Researcher: The target is UPF0297 protein GX291_04550 from Bacillota: MSENLNNTMKYDGFQEQELSMSEVIRIVYRALKERGYEPENQIVGYILSGDPTYITSHNDARKLVRQVERDDLLAAILKSYIENEKIAE

The starting antibody Fv, with heavy (HC) and light (LC) chains each numbered sequentially, is: VH: EVQLLESGGGLVQPGGSLRLSCAASGFTFSDYIDMWVRQAPGKGLEWVSSIHSGNGRTFYADTVKGRFTISRDNSKNTLYLQMNSLRAEDTAVYYCARLEIDDSTIDQYWGQGTLVTVSS VL: QSALTQPASVSGSPGQSITISCTGTSSDVGSLNPVSWYQQHPGKAPKLMIYDIDERPSGVSNRFSGSKSGNTASLTISGLQAEDEADYYCSSTLKPGSLVFGTGTKVTVL

The predicted pose of the binder on its target:
């Protein structure tokens, strides 16, 4: 059993195929907050521009966000909003 | 080994057009942002335009929007800046730059610059 | 959005530390974007010294450090040396996809 497949990463126990979009957003948000950014601004900037420098490399947040497509990320956020606000009802 | 080389600068009259080229060599990364940055004589740096590798999305400074067009020919590894309706305030040394981005690092490369002079 | 404002000049003696400030007009530096710092010697292209507020590219001396507090970012050069004499620019993004450079600071080593 390999204990350090992600040996350069700061989030032990994560495996690439098991992370939900919600967990990716959570990790990225917290990494940005720890670095002193306003996370909503940075995440919106990344989604709108495609510029990965909006996302800090702290806690491997940039690696995580680059593993997903920006349109999938936006779609997940929009779906959550639609469900939470019961817009399709 | 890694090189960016600008060309196409010169003297042009107001209202004229000029096309700058930036030949890239030695790069192997697929995730990068190319940009043009200019510097008027004795002045500071001014970002002009950017183009992103993946979907080719482009961005422009307000001072050049509608007049300048950034483009890239991947088969020639060449970045272009088409400059139309040139004005005296466009006089500057124009640098191309490439931002290579990976998970943990950012590397940036610059060309030597090419002078554009807009004068009667 | 307004330009990022830097002092026109800063000077120091060899071996001392100096700090260059970079201030946005409202929340430009503090809430919107990563901050980078560039060094430019006369006649040369700029060189990236700091990105993401305080990260150094490979090959940049640890004498260069960055920080941010509120709407102000800072570049500190410790152990000042003659080759540090140059112009320094901060940069940040005011809105998605765009970039702005600060007004520039000339560093003089006395």

Modeller: All structures and binding effects here are computed predictions, not laboratory measurements.

Researcher: What does HC Asp31Leu do?

Modeller: It gives a predicted loss. Aspartate forms a salt bridge with target Arg66, which leucine cannot replace. That may be the cause, though the mutant has no reliable pose.

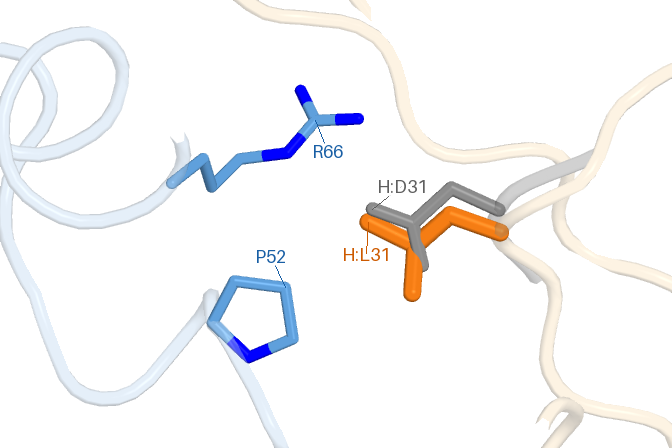
HC Asp31Leu, with the old side chain gray, the new one orange, and target Pro52 and Arg66 blue. These views use one predicted model apiece and draw its polar contacts as dashes; some don't hold up in repeat predictions, and the text doesn't count them.

Researcher: What about HC Phe59Leu, Asp102Glu and Asp103Leu together?

Modeller: Also a predicted loss. In the parent sequence, HC Phe59 rests on target Ser49, the HC Asp102 backbone hydrogen-bonds to target Arg62, and HC Asp103 touches target Lys63 and pairs with Arg66. Removing that charge pair plausibly hurts, but the mutant's placement is uncertain.

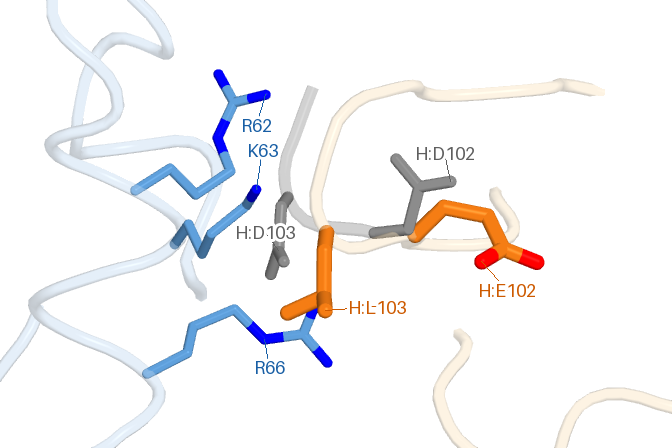
HC Asp103Leu and Asp102Glu with target Arg62, Lys63 and Arg66.

Researcher: And LC Leu32Asp, Asp52Glu and Thr93Ile?

Modeller: A loss is predicted, without a dependable pose. Originally, LC Leu32 has no steady contact, LC Thr93 lies against target Tyr54, and LC Asp52 bonds to target Arg35, Tyr37 and Thr56. Glutamate may be too long for that network.

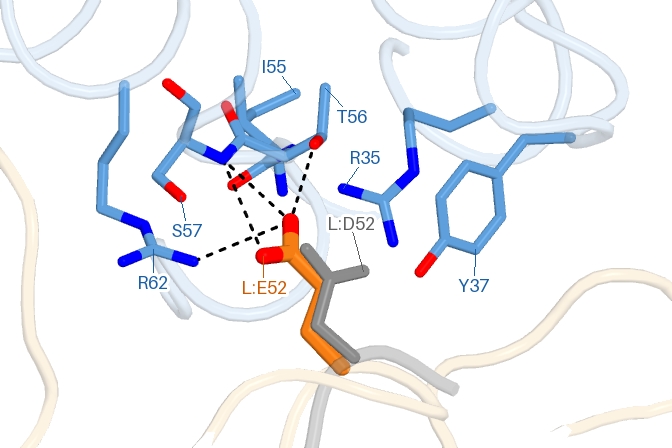
LC Asp52Glu with target Arg35, Tyr37 and Thr56.

Researcher: How do LC Gly30His, Leu32Gln and Ile53Tyr fare?

Modeller: Predicted binding stays level. LC His30 finds no stable partner, and LC Tyr53 meets target Tyr37 as isoleucine does. LC Gln32 reaches target Glu38, but hydrogen bonds to target Arg62 and Thr56 disappear, perhaps offsetting that. The starting design remains the parent sequence.

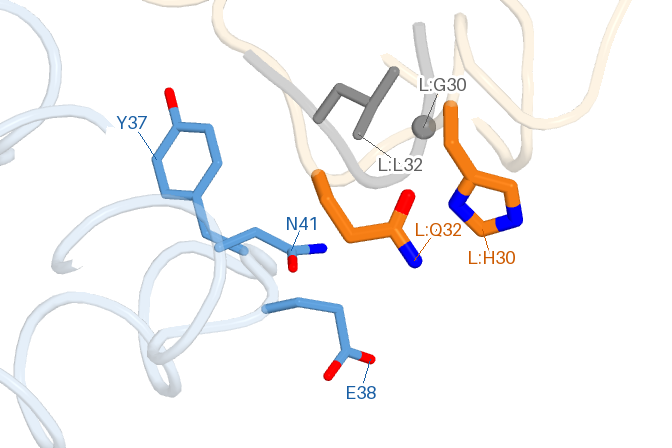
LC Leu32Gln and Gly30His near target Glu38, with the old binder overlaid on the new pose.

Researcher: What happens with HC Asp31Glu, HC His52Leu and LC Leu94Arg?

Modeller: They bring a predicted gain and enter the parent sequence. The longer HC Glu31 keeps the bridge to target Arg66 and also reaches Pro52. HC Leu52 contacts target Gly50 as well as histidine's partner, Asp51. LC position 94, previously unengaged, hydrogen-bonds to target Tyr54 through its own backbone. These additions seem to outweigh lost packing by HC Ile33 and LC Pro96, though no single mutation can be credited.

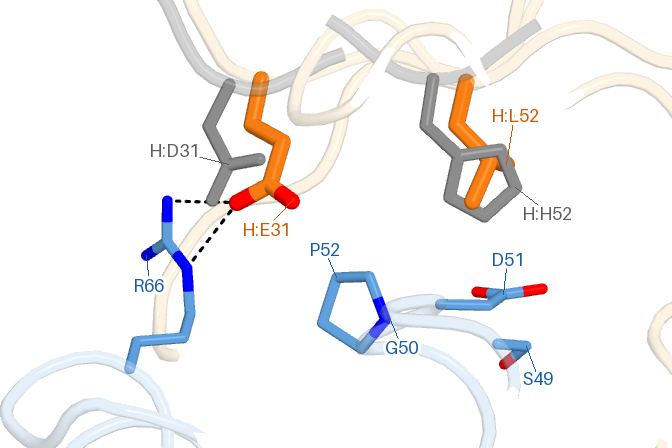
HC His52Leu and Asp31Glu with target Gly50, Asp51, Pro52 and Arg66.

Researcher: And HC Arg57Tyr with LC Ile53Tyr and Glu55Trp?

Modeller: The prediction hardly moves, so none is kept. HC position 57 trades a hydrogen bond to the target Leu48 backbone for glancing contacts. LC Glu55's salt bridge to target Arg35 goes, but both new LC rings lie against that arginine, possibly compensating.

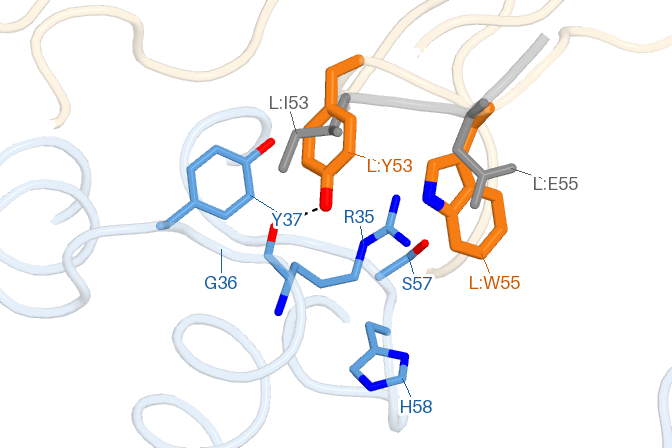
LC Ile53Tyr and Glu55Trp with target Arg35 and Tyr37.

Researcher: What of HC Ile33Gly, HC Thr105Val and LC Leu32Ile?

Modeller: A large predicted loss, with no trustworthy pose. Beforehand, LC Leu32 contacts target Glu38 and both HC residues only graze the target, which explains little. Glycine might loosen its loop.

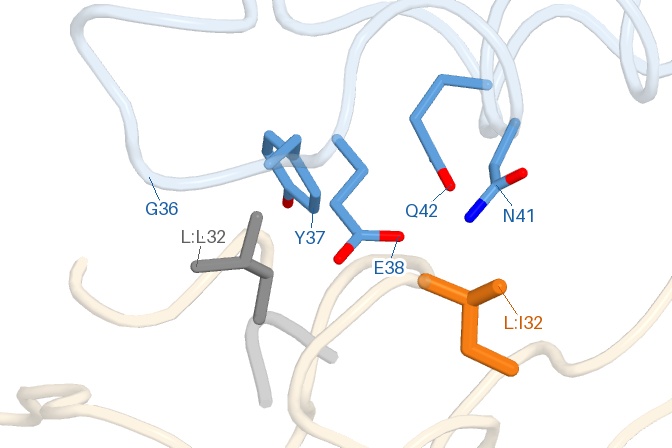
LC Leu32Ile near target Tyr37 and Glu38, with the mutant overlaid on the parent's pose.

Researcher: What comes of LC Asp54Val, Thr93Asn and Ser98Gly?

Modeller: The predicted gain is large, and this mutant becomes the parent sequence. LC Val54 packs against target Arg35 in place of a salt bridge. LC Asn93 stays against target Tyr54 and adds a hydrogen bond to Thr53, while LC position 98 still lacks steady contact. Nearby, LC Asp52 gains hydrogen bonds to target Ser57, and LC Ile53 reaches target Arg35, suggesting that their loop seats better.

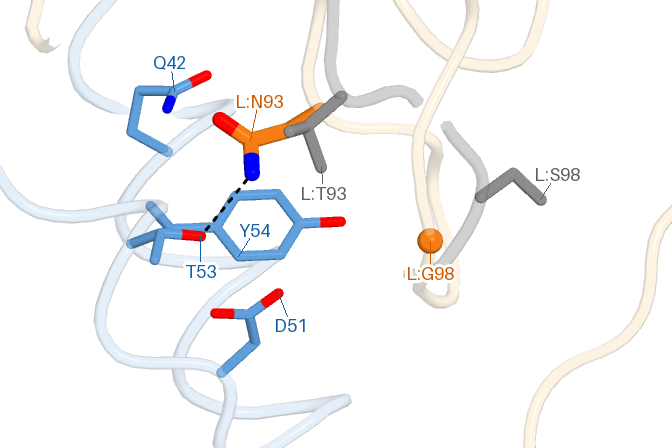
LC Thr93Asn and Ser98Gly with target Thr53 and Tyr54.

Researcher: And LC Pro96Val alone?

Modeller: It yields a predicted gain and is carried forward. Proline only brushes target Ser49 and Tyr54, whereas valine settles against target Leu48 and Ser49. The LC Gly97 backbone gains a hydrogen bond to target Tyr54, although LC Lys95 leaves target Gly45. Removing proline's ring may free the loop to fit.

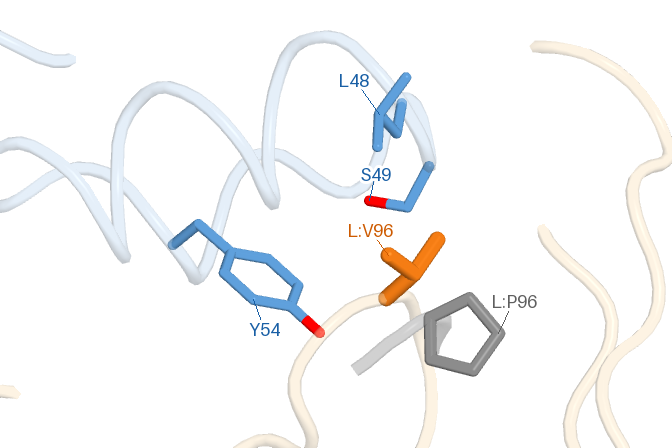
LC Pro96Val with target Leu48, Ser49 and Tyr54.

Researcher: How does HC Thr105Ile compare?

Modeller: It is predicted to be neutral and is not kept. Either residue only skims target Arg62, and added packing there by HC Ile106 makes no evident difference.

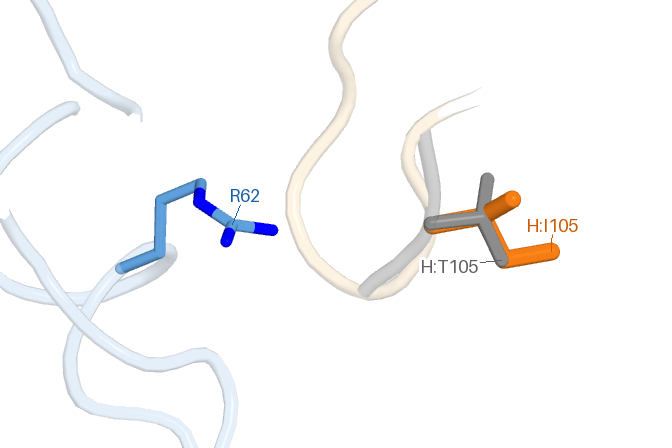
HC Thr105Ile with target Arg62.

Researcher: And LC Asn33Gln?

Modeller: No real change is predicted, so asparagine stays. Both amides merely graze target Glu38, despite glutamine's extra length.

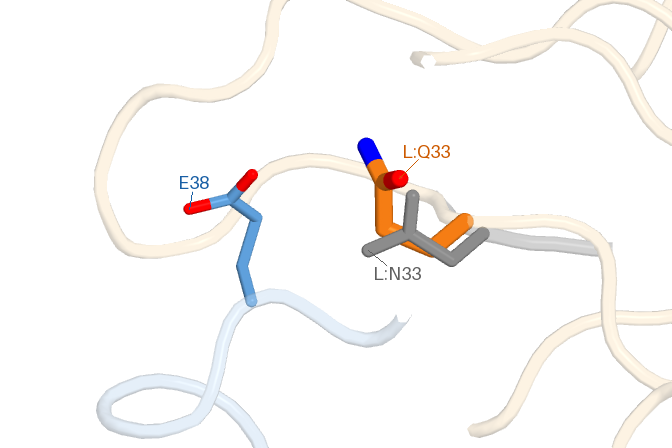
LC Asn33Gln with target Glu38.

Researcher: What about LC Ile53Pro, Asn93Leu and Gly98Lys?

Modeller: These cause a large predicted loss. LC Pro53 keeps target Tyr37 but loses Arg35, LC Leu93 still meets target Tyr54, and LC Lys98 lacks even glycine's faint contact. Such modest differences hardly account for the size. Adding proline or removing glycine may strain the loops.

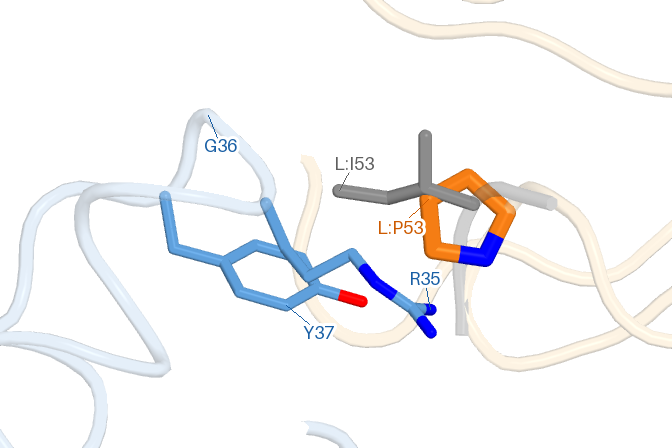
LC Ile53Pro with target Arg35, Gly36 and Tyr37.

Researcher: And HC Asp102Leu with LC Asp52Leu and Val96Gly?

Modeller: Another large loss is predicted. LC Leu52 packs against the target but cannot make aspartate's side-chain hydrogen bonds around target Tyr37, Thr56 and Ser57. LC Gly96 gives up target Leu48 and Ser49, while HC Leu102 retains its backbone bond. The pose shifts, exchanging other contacts, and the LC mutations look the likelier causes.

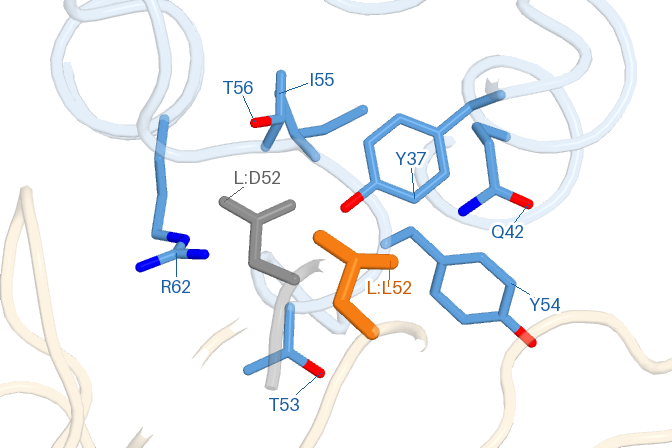
LC Asp52Leu with target Tyr37, Tyr54 and Thr56.

Researcher: What does HC Asp102Thr do alone?

Modeller: Predicted binding holds steady, and the parent sequence stands. The hydrogen bond to target Arg62 uses the binder's backbone, which probably explains why it survives with threonine or leucine.

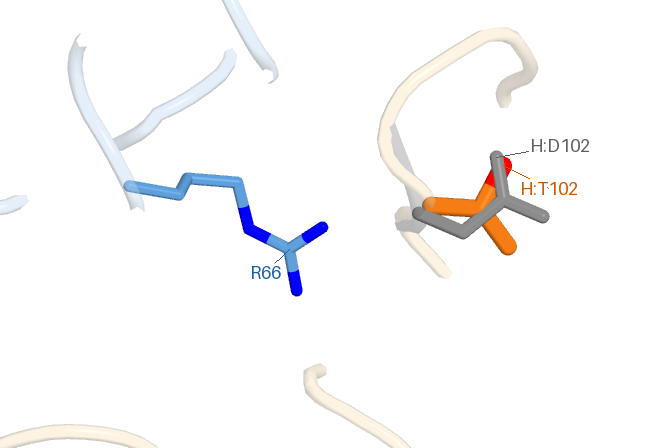
HC Asp102Thr with target Arg66.

Researcher: How about HC Glu31Asp, HC Ser104Asp and LC Val54Asp?

Modeller: The result is a predicted loss. HC Asp31 still pairs with target Arg66 but misses Pro52. HC position 104, formerly in light contact, puts a negative charge near target Asp60, where repulsion is likely. LC Asp54 regains its bridge to target Arg35, while LC Asp52 loses a bond to target Ser57 amid other rearrangements. Their shares cannot be separated.

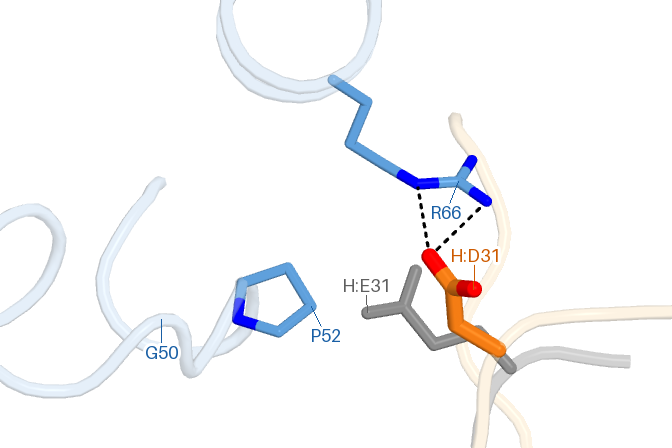
HC Glu31Asp with target Pro52 and Arg66.

Researcher: And HC Arg57Met?

Modeller: It comes out about even in the prediction, so arginine remains. Packing against target Ser49 replaces the hydrogen bond to the target Leu48 backbone, apparently a fair exchange.

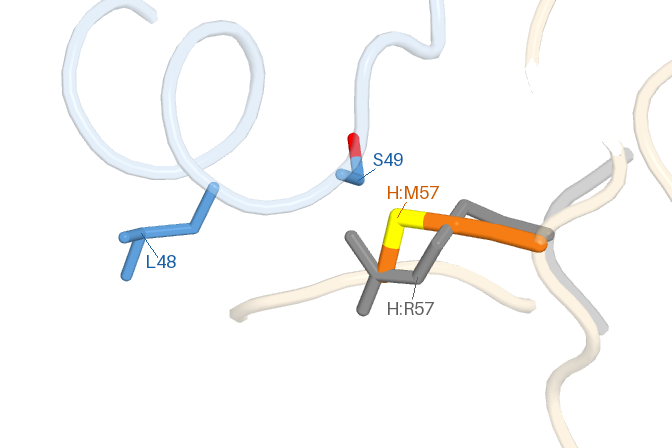
HC Arg57Met with target Leu48 and Ser49.

Researcher: What happens with HC Leu52Trp?

Modeller: A large predicted loss follows. Leucine fits against target Gly50 and Asp51, whereas tryptophan meets target Pro52, and HC Asn55 loses its hydrogen bond to the target Ser49 backbone. The double ring is probably too bulky for a spot that accepts histidine or leucine.

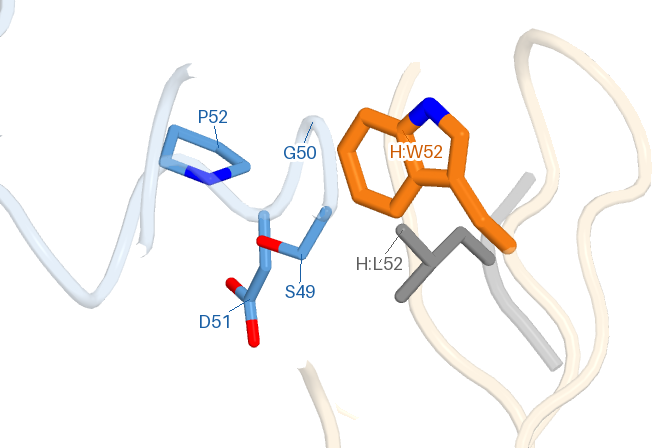
HC Leu52Trp with target Ser49, Gly50, Asp51 and Pro52.

Researcher: Which design is best overall?

Modeller: The one carrying HC Asp31Glu and His52Leu with LC Asp54Val, Thr93Asn, Leu94Arg, Pro96Val and Ser98Gly, a large predicted gain over the start.

Its sequence is: VH: EVQLLESGGGLVQPGGSLRLSCAASGFTFSEYIDMWVRQAPGKGLEWVSSILSGNGRTFYADTVKGRFTISRDNSKNTLYLQMNSLRAEDTAVYYCARLEIDDSTIDQYWGQGTLVTVSS VL: QSALTQPASVSGSPGQSITISCTGTSSDVGSLNPVSWYQQHPGKAPKLMIYDIVERPSGVSNRFSGSKSGNTASLTISGLQAEDEADYYCSSNRKVGGLVFGTGTKVTVL

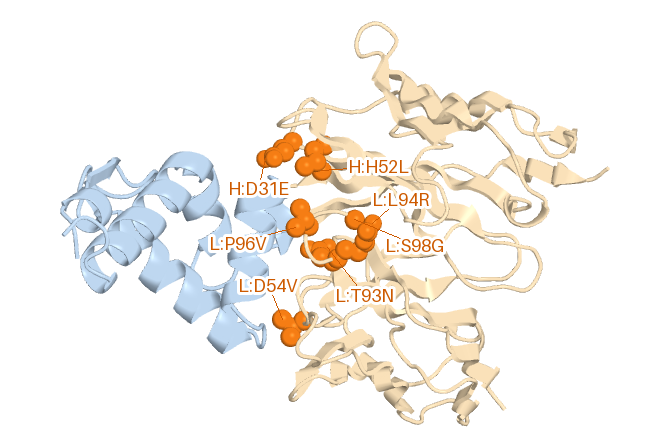
The final complex, with the target pale blue, the binder pale orange and mutated side chains as orange spheres.

Researcher: What does this target want from a binder?

Modeller: The predictions favor acidic residues facing target Arg66, namely HC Glu31 and Asp103, and a short hydrogen-bonding aspartate at LC 52 for target Tyr37, Thr56 and Ser57. Around these they favor moderately sized nonpolar side chains: HC Leu52 and Ile101 along target Gly50 to Thr53, LC Ile53 and Val54 at target Arg35, and LC Val96 at target Leu48 and Ser49. Target Tyr54 is held by LC Asn93 packing and the LC 94 and 97 backbones. Of the retained mutations, only LC Pro96Val shows its benefit in isolation.

HC 57, 102 and 105 and LC 33 tolerate the single mutations tried. The predictions argue against tryptophan's bulk at HC 52 and against leucine at HC 31. Less certainly, because the evidence comes from combined mutations, they disfavor replacing LC Asp52, proline at LC 53, glycine at HC 33 or LC 96, and an acid beside target Asp60.